# Reading the integration host factor alpha surface: a strand to pair with and a helix to cover

The target is the alpha subunit of integration host factor from Pseudoruegeria, a member of a family of bacterial proteins that bind and bend DNA. The binder is a 78-residue miniprotein covering two neighboring features: a β-strand, which it extends with a strand of its own, and an oily helix face bordered by an arginine. All structures were modelled, and every change in binding was predicted, not measured.

Target sequence: MSEEQEQTAGEETAPVVNRKELLERVAAEAEVRKQIARPIVEATLAVLARALAEGEEINLQPLGNIKIKRTDDNENAHVIHARIRQSKSYGENLDSEVAEAFE

Starting binder: QSESELSKYYYEPEIEVIIVIAKGQESLFEDAVLVILTKLLELRKLPGKGKRTFRMVVTVDNNKITSVMEELSSEENQ

In silico complex, binder last:
């Protein structure tokens, strides 16, 4: 028992979504079993992460256009700076209920 | 409020993300990306007026994501 149950030392609000939770959400949204979704979700994440690690620009709405602005590498950490642009006219049919509910 | 004006509720993105990965923790980069992607989808759904700035800092150390700092700022146009 090295670390314990408390894994976050962060204080504020750190809503961390892990792979298990992502898989559950994706399976629910796609209305498929988790077994079916798992390899697809994991492959998608790996592909996106590898592209970012290689400095590739990702243009995938509705996520947005993700561009690596700078990468700093020092003795203690590897720091990656990214800028994301999300199109405000993204969806053709995602807009009605969500946009209206916010007053 | 017409539908064309409702598109103004989606803020123009000034979204900056900083990922800080402690040396030796690079295998957790995918997990940091996952947090960011999930947040981008959440931000996509948020309504709002005027210009918004979102900054996010994800820190990876000790074989886990140790902190996620988020800051959302908005400038009201009146």
């Amino acid at each position: 028992m090295s670390e314990e149950q408390e894994q976050t030392a962060g204080e504020e609000t750190a809503p961390v979504v892990n792979r298990k939770e992502l898989l559950e959400r994706v399976a629910a949204e796609a209305e498929v079993r988790k077994q079916i979704a798992r390899p697809i979700v994991e492959a998608t994440l790996a592909v996106l992460a590898r592209a970012l690690a290689e400095g590739e620009e990702i243009n995938l709405q509705p996520l947005g256009n993700i561009k690596i602005k700078r990468t700093d590498d020092n003795e203690n950490a590897h720091v990656i700076h990214a800028r994301i642009r999300q199109s405000k006219s993204y969806g053709e049919n995602l807009d009605s209920e969500v946009a209206e509910a916010f007053e | 409020q017409s539908e064309s004006e409702l598109s103004k509720y989606y803020y123009e993105p000034e979204i900056e993300v900083i990922i800080v990965i402690a040396k030796g923790q690079e295998s957790l980069f995918e997990d940091a990306v996952l947090v960011i992607l999930t947040k981008l989808l959440e931000l996509r759904k948020l309504p709002g007026k005027g210009k918004r700035t979102f900054r996010m800092v994800v820190t990876v150390d000790n074989n886990k994501i140790t902190s996620v700092m988020e800051e959302l700022s908005s400038e009201e146009n009146q």

In the starting model, binder strand residues I15, V17, I19 and I21 formed backbone hydrogen bonds with target I84, A82, I80 and H78. The binder's first helix lay over target L45, A49 and L52, with its acids near target R19. Each mutant below was built on the current lead, at first the starting binder.

## The paired strand and the first helix

The first mutant was V17K/E30F. Binder V17 sat mid-strand, touching target I84; binder E30 formed a salt bridge with target R19 and lay against L45, A46 and A49. V17K/E30F appeared strongly detrimental to predicted binding, and the current lead stayed. The model could not place this complex with any certainty, so no new contacts can be read. Losing the negative charge opposite R19 may have contributed, but the swaps were not separated.

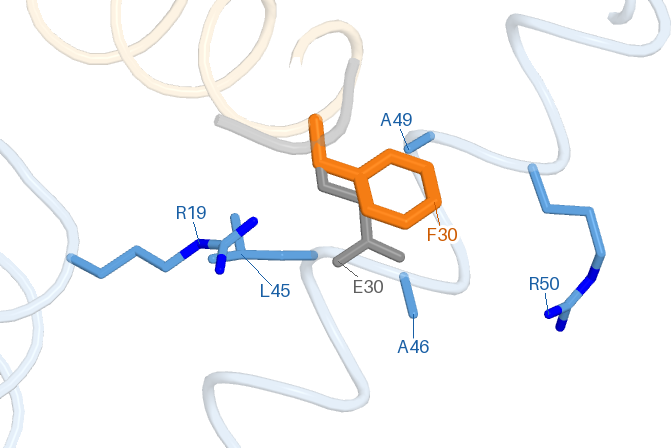
Close-up of E30F, with the old side chain in gray, the new one in orange and target residues, including R19, L45, A46 and A49, in blue. Throughout, dashed lines are the polar contacts of just the one model drawn; only those that persist from model to model count as bonds in the text.

Next came E12Q/L34F/R44M. Binder E12 touched target K88, L34 nestled among V17, N18, R19, L22 and L45, and R44 reached P62, Y90 and the backbone of S87. The E12Q/L34F/R44M variant showed far poorer predicted binding and was dropped. F34 kept most of its neighbors, but Q12 lost K88, M44 touched only Q86, and the unchanged E30 lost its salt bridge with R19. Fewer polar and charged links may explain the drop, without showing which swap was responsible.

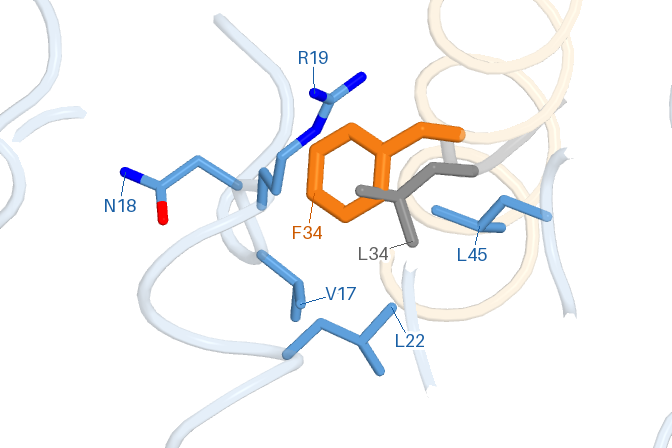
Close-up of L34F, with target residues V17, N18, R19, L22 and L45.

V33E was a single swap. Binder V33 rested on target L45, A49 and L52, in the middle of the helix contact. The predicted effect of V33E on target engagement was a clear reduction relative to the current lead, which was kept. E33 touched L48 and A49 and hydrogen-bonded to the backbone of A49. That bond probably did not repay the cost of putting a charge among oily side chains.

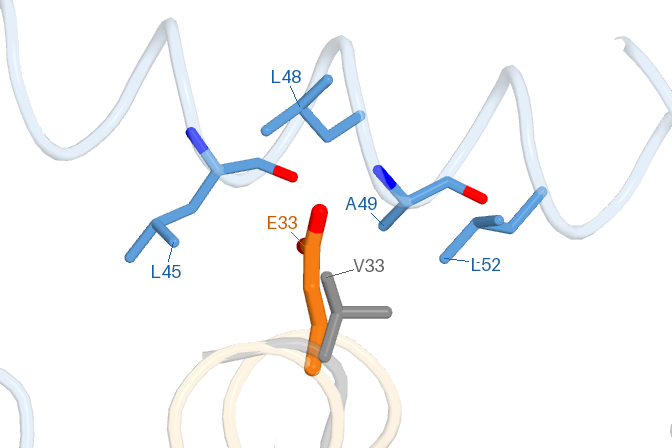
Close-up of V33E, with target residues L45, L48, A49 and L52.

I19V/D31A trimmed two side chains. Binder I19 paired through its backbone with target I80, and binder D31 formed a salt bridge with target R19. I19V/D31A appeared detrimental to predicted binding, so neither swap was carried forward. V19 kept the backbone pairing, while A31 touched nothing steadily and the pose shifted. The lost charge pairing with R19 is a plausible cause, though I19V cannot be cleared.

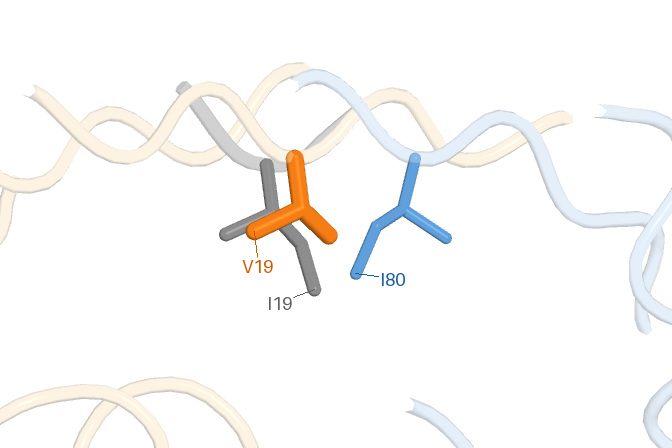
Close-up of I19V, with target residue I80.

## Toward K88, and back to the core

Y10E/K64E changed one residue that touched target K88, binder Y10, and one that had no steady target contact, binder K64. The Y10E/K64E variant showed essentially unchanged predicted binding, and the current lead stayed. Neither new glutamate made a lasting contact. Binder P13 gained a backbone hydrogen bond with target Q86, while R44 lost Y90; these small exchanges may have balanced.

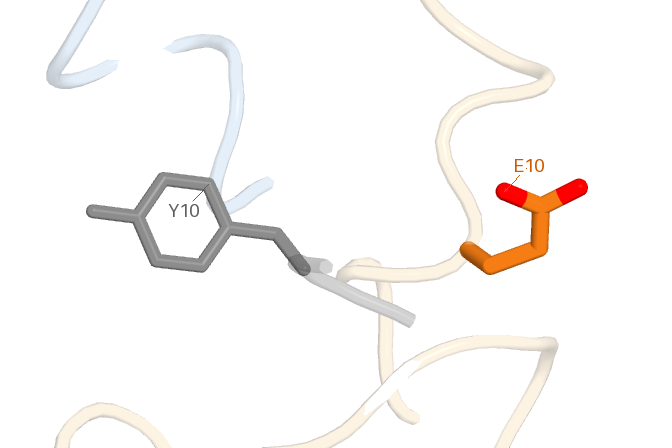
Close-up of Y10E, with the old binder laid onto the new pose and no target residue close enough to be drawn.

I19T/L40Q placed polar side chains at two oily positions. Binder I19 was paired with target I80, and binder L40 touched I66 and I84 while its backbone bonded to Q86. The predicted effect of I19T/L40Q on target engagement was a large reduction relative to the current lead, and the mutant was discarded. No reliable pose emerged. Polar groups probably suit this oily region poorly, but the two swaps were tested only together.

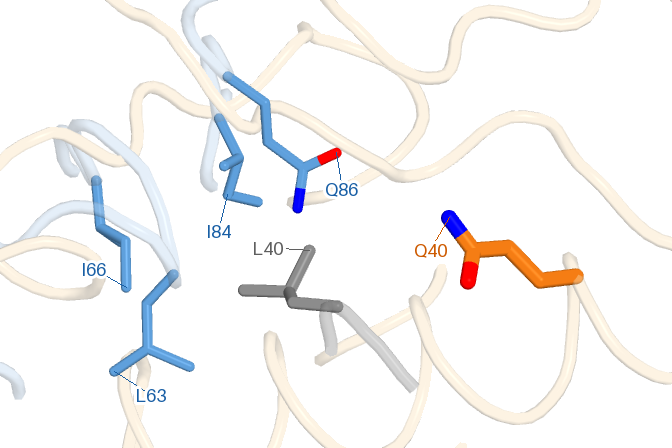
Close-up of L40Q, laid onto the earlier design's pose, with target residues L63, I66, I84 and Q86.

In E12W/P13K/I65F, binder E12 had touched target K88 and P13 had touched Q86, while I65 had no steady target contact. E12W/P13K/I65F appeared inconsequential for predicted binding, and the current lead remained in place. W12 moved to S87, K13 formed a backbone hydrogen bond with Q86, and F65 still touched nothing. The K13 bond comes from the backbone, which may be why a very different side chain was tolerated there.

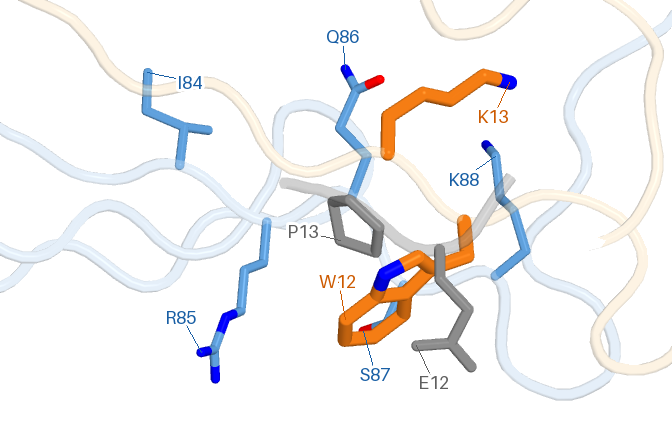
Close-up of E12W and P13K, with target residues I84, R85, Q86, S87 and K88.

## The helix over R19 and the leucines

D31E lengthened an acid without changing its charge. Binder D31 had a salt bridge with target R19. The D31E variant showed about the same predicted binding, and the current lead was retained. E31 kept the salt bridge, although the pose shifted. The negative charge seems to matter more here than the length of the side chain carrying it.

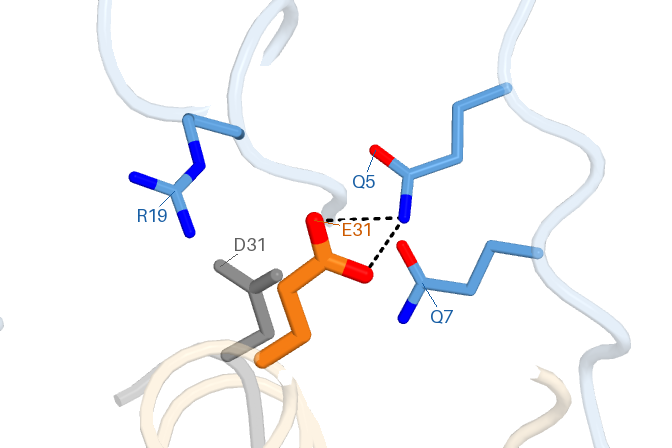
Close-up of D31E, with target residues Q5, Q7 and R19.

F29E replaced an aromatic ring with an acid. Binder F29 touched target A49, A53 and I80, bridging helix and strand. The predicted effect of F29E on target engagement was a large reduction relative to the current lead, which stayed. The modelled complex had no dependable arrangement. With only this residue changed, a charge in an oily spot is the likely problem.

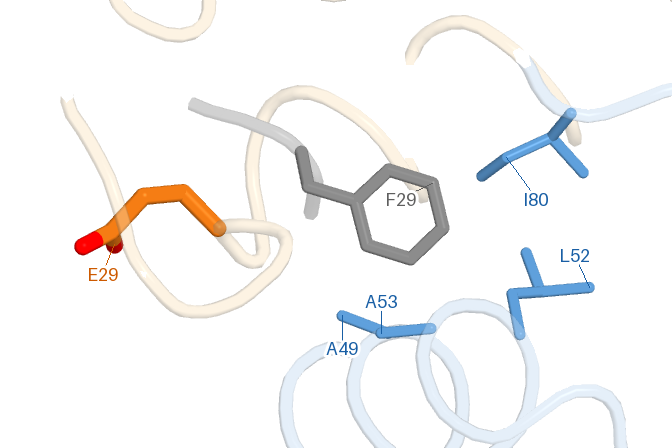
Close-up of F29E, with target residues A49, L52, A53 and I80.

I15V/L37K joined a mild swap to a drastic one. Binder I15 paired through its backbone with target I84 and touched Q86; binder L37 lay against L63. I15V/L37K appeared highly detrimental to predicted binding and was not kept. Again the placement was too uncertain to read contacts. A lysine beside L63 is a plausible cause, but I15V was never tested alone.

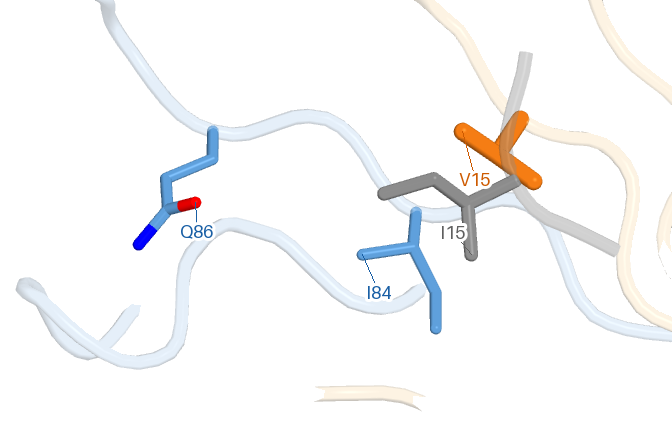
Close-up of I15V, with target residues I84 and Q86.

V33Y returned to the site facing target L45, A49 and L52, this time with a large aromatic side chain on the binder. The V33Y variant showed far poorer predicted binding, leaving the current lead unchanged. The model did not settle on a trustworthy pose. Tyrosine's bulk may exceed the available room, whereas for E33 charge was the likelier fault.

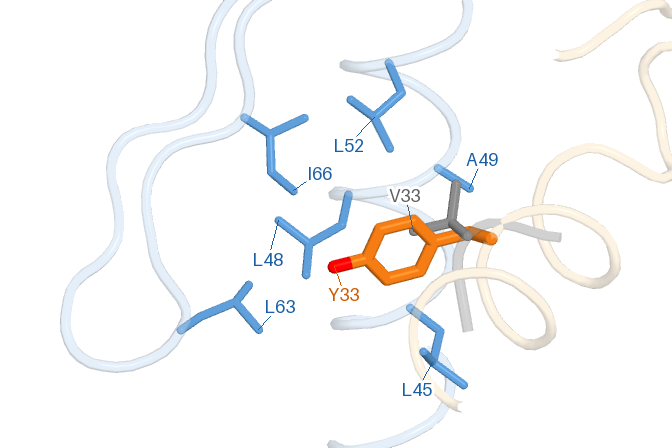
Close-up of V33Y, with target residues including L45, L48, A49 and L52.

## The loop after the helix

G48V changed a binder loop glycine that had no steady target contact. The predicted effect of G48V on target engagement was an improvement relative to the current lead, and the mutant replaced it. V48 now touched target K88. The pose also shifted: binder P13 gained its backbone bond with Q86, and I19 touched I80. The added side chain probably helped by giving the loop something to rest on K88.

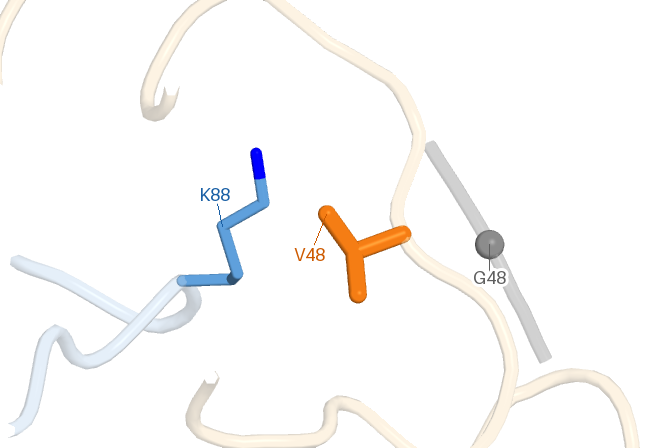
Close-up of G48V, with the old binder laid onto the new pose and target residue K88.

## Charges, strand ends and helix packing

E16K/E30R/N63P was built on the V48 binder. Binder E16 made only slight contact with target A82, E30 held its salt bridge with R19, and N63 touched nothing steadily. E16K/E30R/N63P appeared strongly detrimental to predicted binding, and the current lead stood. R30 still touched L45 and A46, but the salt bridge was gone. Two positive charges, R30 and R19, may have repelled each other, though the other swaps could also have contributed.

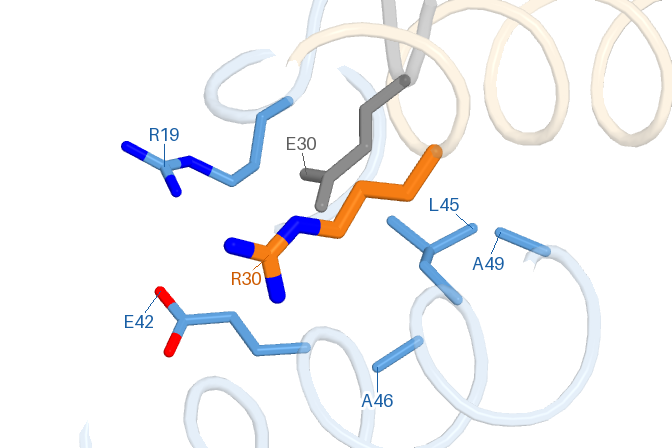
Close-up of E30R, with target residues R19, E42, L45, A46 and A49.

Y10H/V20P/R44I spanned both ends of the strand and the helix. Binder Y10 only grazed target K88, V20 touched V79, and R44 touched P62 while its backbone bonded to K88. The Y10H/V20P/R44I variant showed poorer predicted binding and was set aside. H10 lost contact, P20 only skimmed H78 and V79, and I44 kept P62 without the backbone bond. Proline is generally awkward within a strand, which may have hurt, but the cause was not isolated.

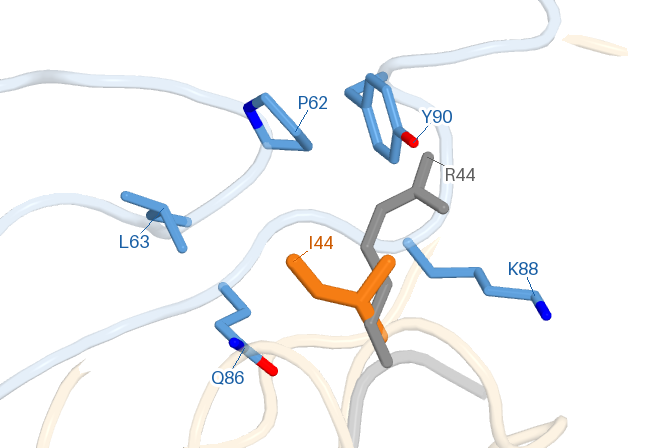
Close-up of R44I, with target residues P62, L63, Q86, K88 and Y90.

E14Q removed a charge from binder E14, which had formed salt bridges with target R83 and R85. The predicted effect of E14Q on target engagement was negligible relative to the current lead, which was kept. Q14 still touched R85, and binder E16 picked up a salt bridge with R83. That neighboring acid may have compensated for the lost charge.

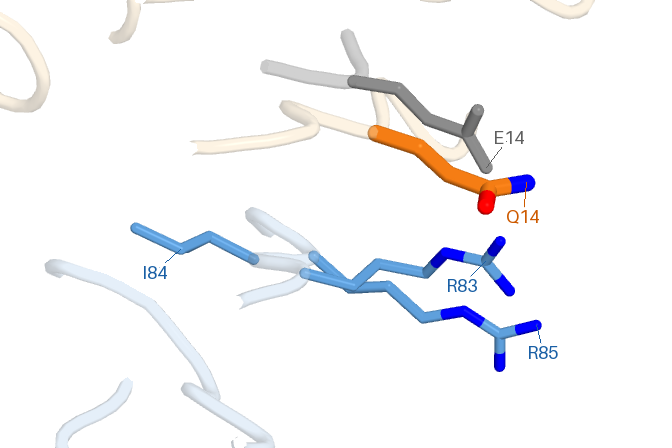
Close-up of E14Q, with target residues R83, I84 and R85.

P13I/F29L altered strand and helix. Binder P13 touched target Q86 and bonded to it through the backbone; F29 touched A49, A53 and I80. P13I/F29L appeared beneficial to predicted binding and became the current lead. I13 kept the backbone bond, L29 kept A49 and I80, and the shifted pose let binder Y11 pair with K88. Leucine preserved the oily character at 29, but the gain belongs to the pair.

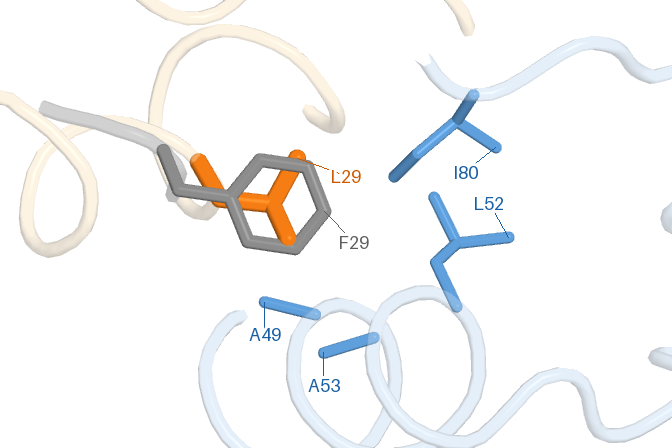
Close-up of F29L, with target residues A49, L52, A53 and I80.

A22P/L41A/K45E began from that binder. Binder A22 lightly touched target N76 and A77, L41 lay on L63, and K45 came near K88. The A22P/L41A/K45E variant showed better predicted binding and became the current lead. P22 and E45 kept their light contacts, A41 only brushed L63, and binder E26 gained a hydrogen bond to H78. Replacing like charge with opposite charge near K88 may have helped, but no swap can be singled out.

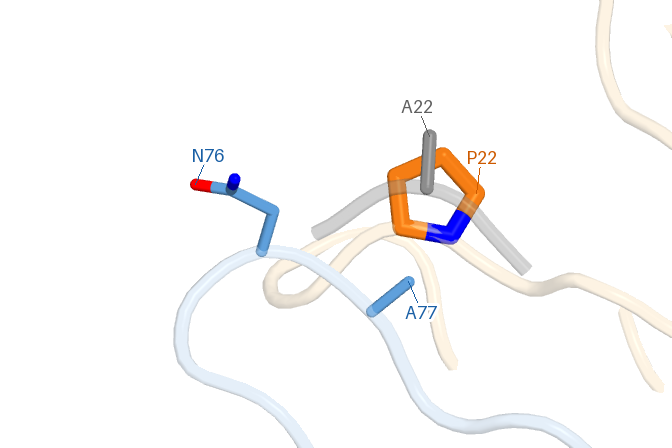
Close-up of A22P, with target residues N76 and A77.

## The finished complex

The best design was this A22P/L41A/K45E mutant, which also carried G48V and P13I/F29L. Its predicted binding was far better than the starting binder's, with a confidently modelled interface.

Final binder: QSESELSKYYYEIEIEVIIVIPKGQESLLEDAVLVILTKLAELRELPVKGKRTFRMVVTVDNNKITSVMEELSSEENQ

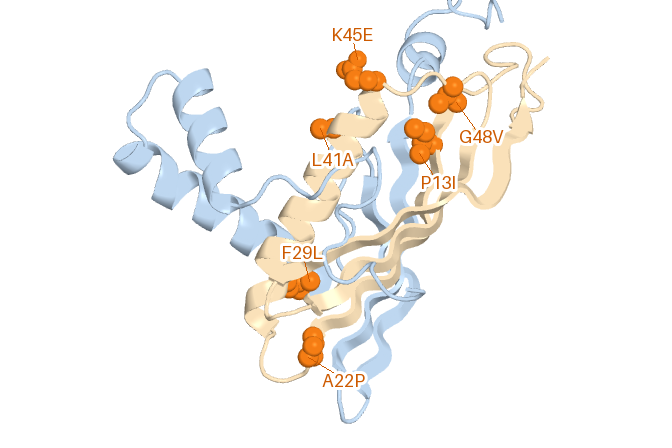
The whole final complex, with the target pale blue, the binder pale orange and side chains that differ from the start shown as orange spheres.

## What this target wants from a binder

The predictions favor a binder strand that pairs through its backbone with target residues 78 to 88. Oily residues suit binder positions 15, 17 and 19, although the failures there all came in combinations. Position 13 accepted lysine and isoleucine in mutants that held or gained ground, consistent with its backbone making the key bond.

On the helix, position 33 wants a compact oily side chain: both glutamate and tyrosine failed alone. Position 29 should also stay oily; glutamate failed there alone, while leucine was part of an improvement. Keep acids at 30 and 31 facing target R19. Aspartate and glutamate performed alike at 31, while losing the acid at either position accompanied weaker predictions in combined mutants. Leucines at 34, 37 and 40 are sensible defaults, with less certainty.

Near target K88, valine at 48 is the clearest single gain, and glutamate at 45 is compatible with a strong design. Above all, avoid charges buried against the oily helix face, oversized side chains at 33 and positive charge opposite R19.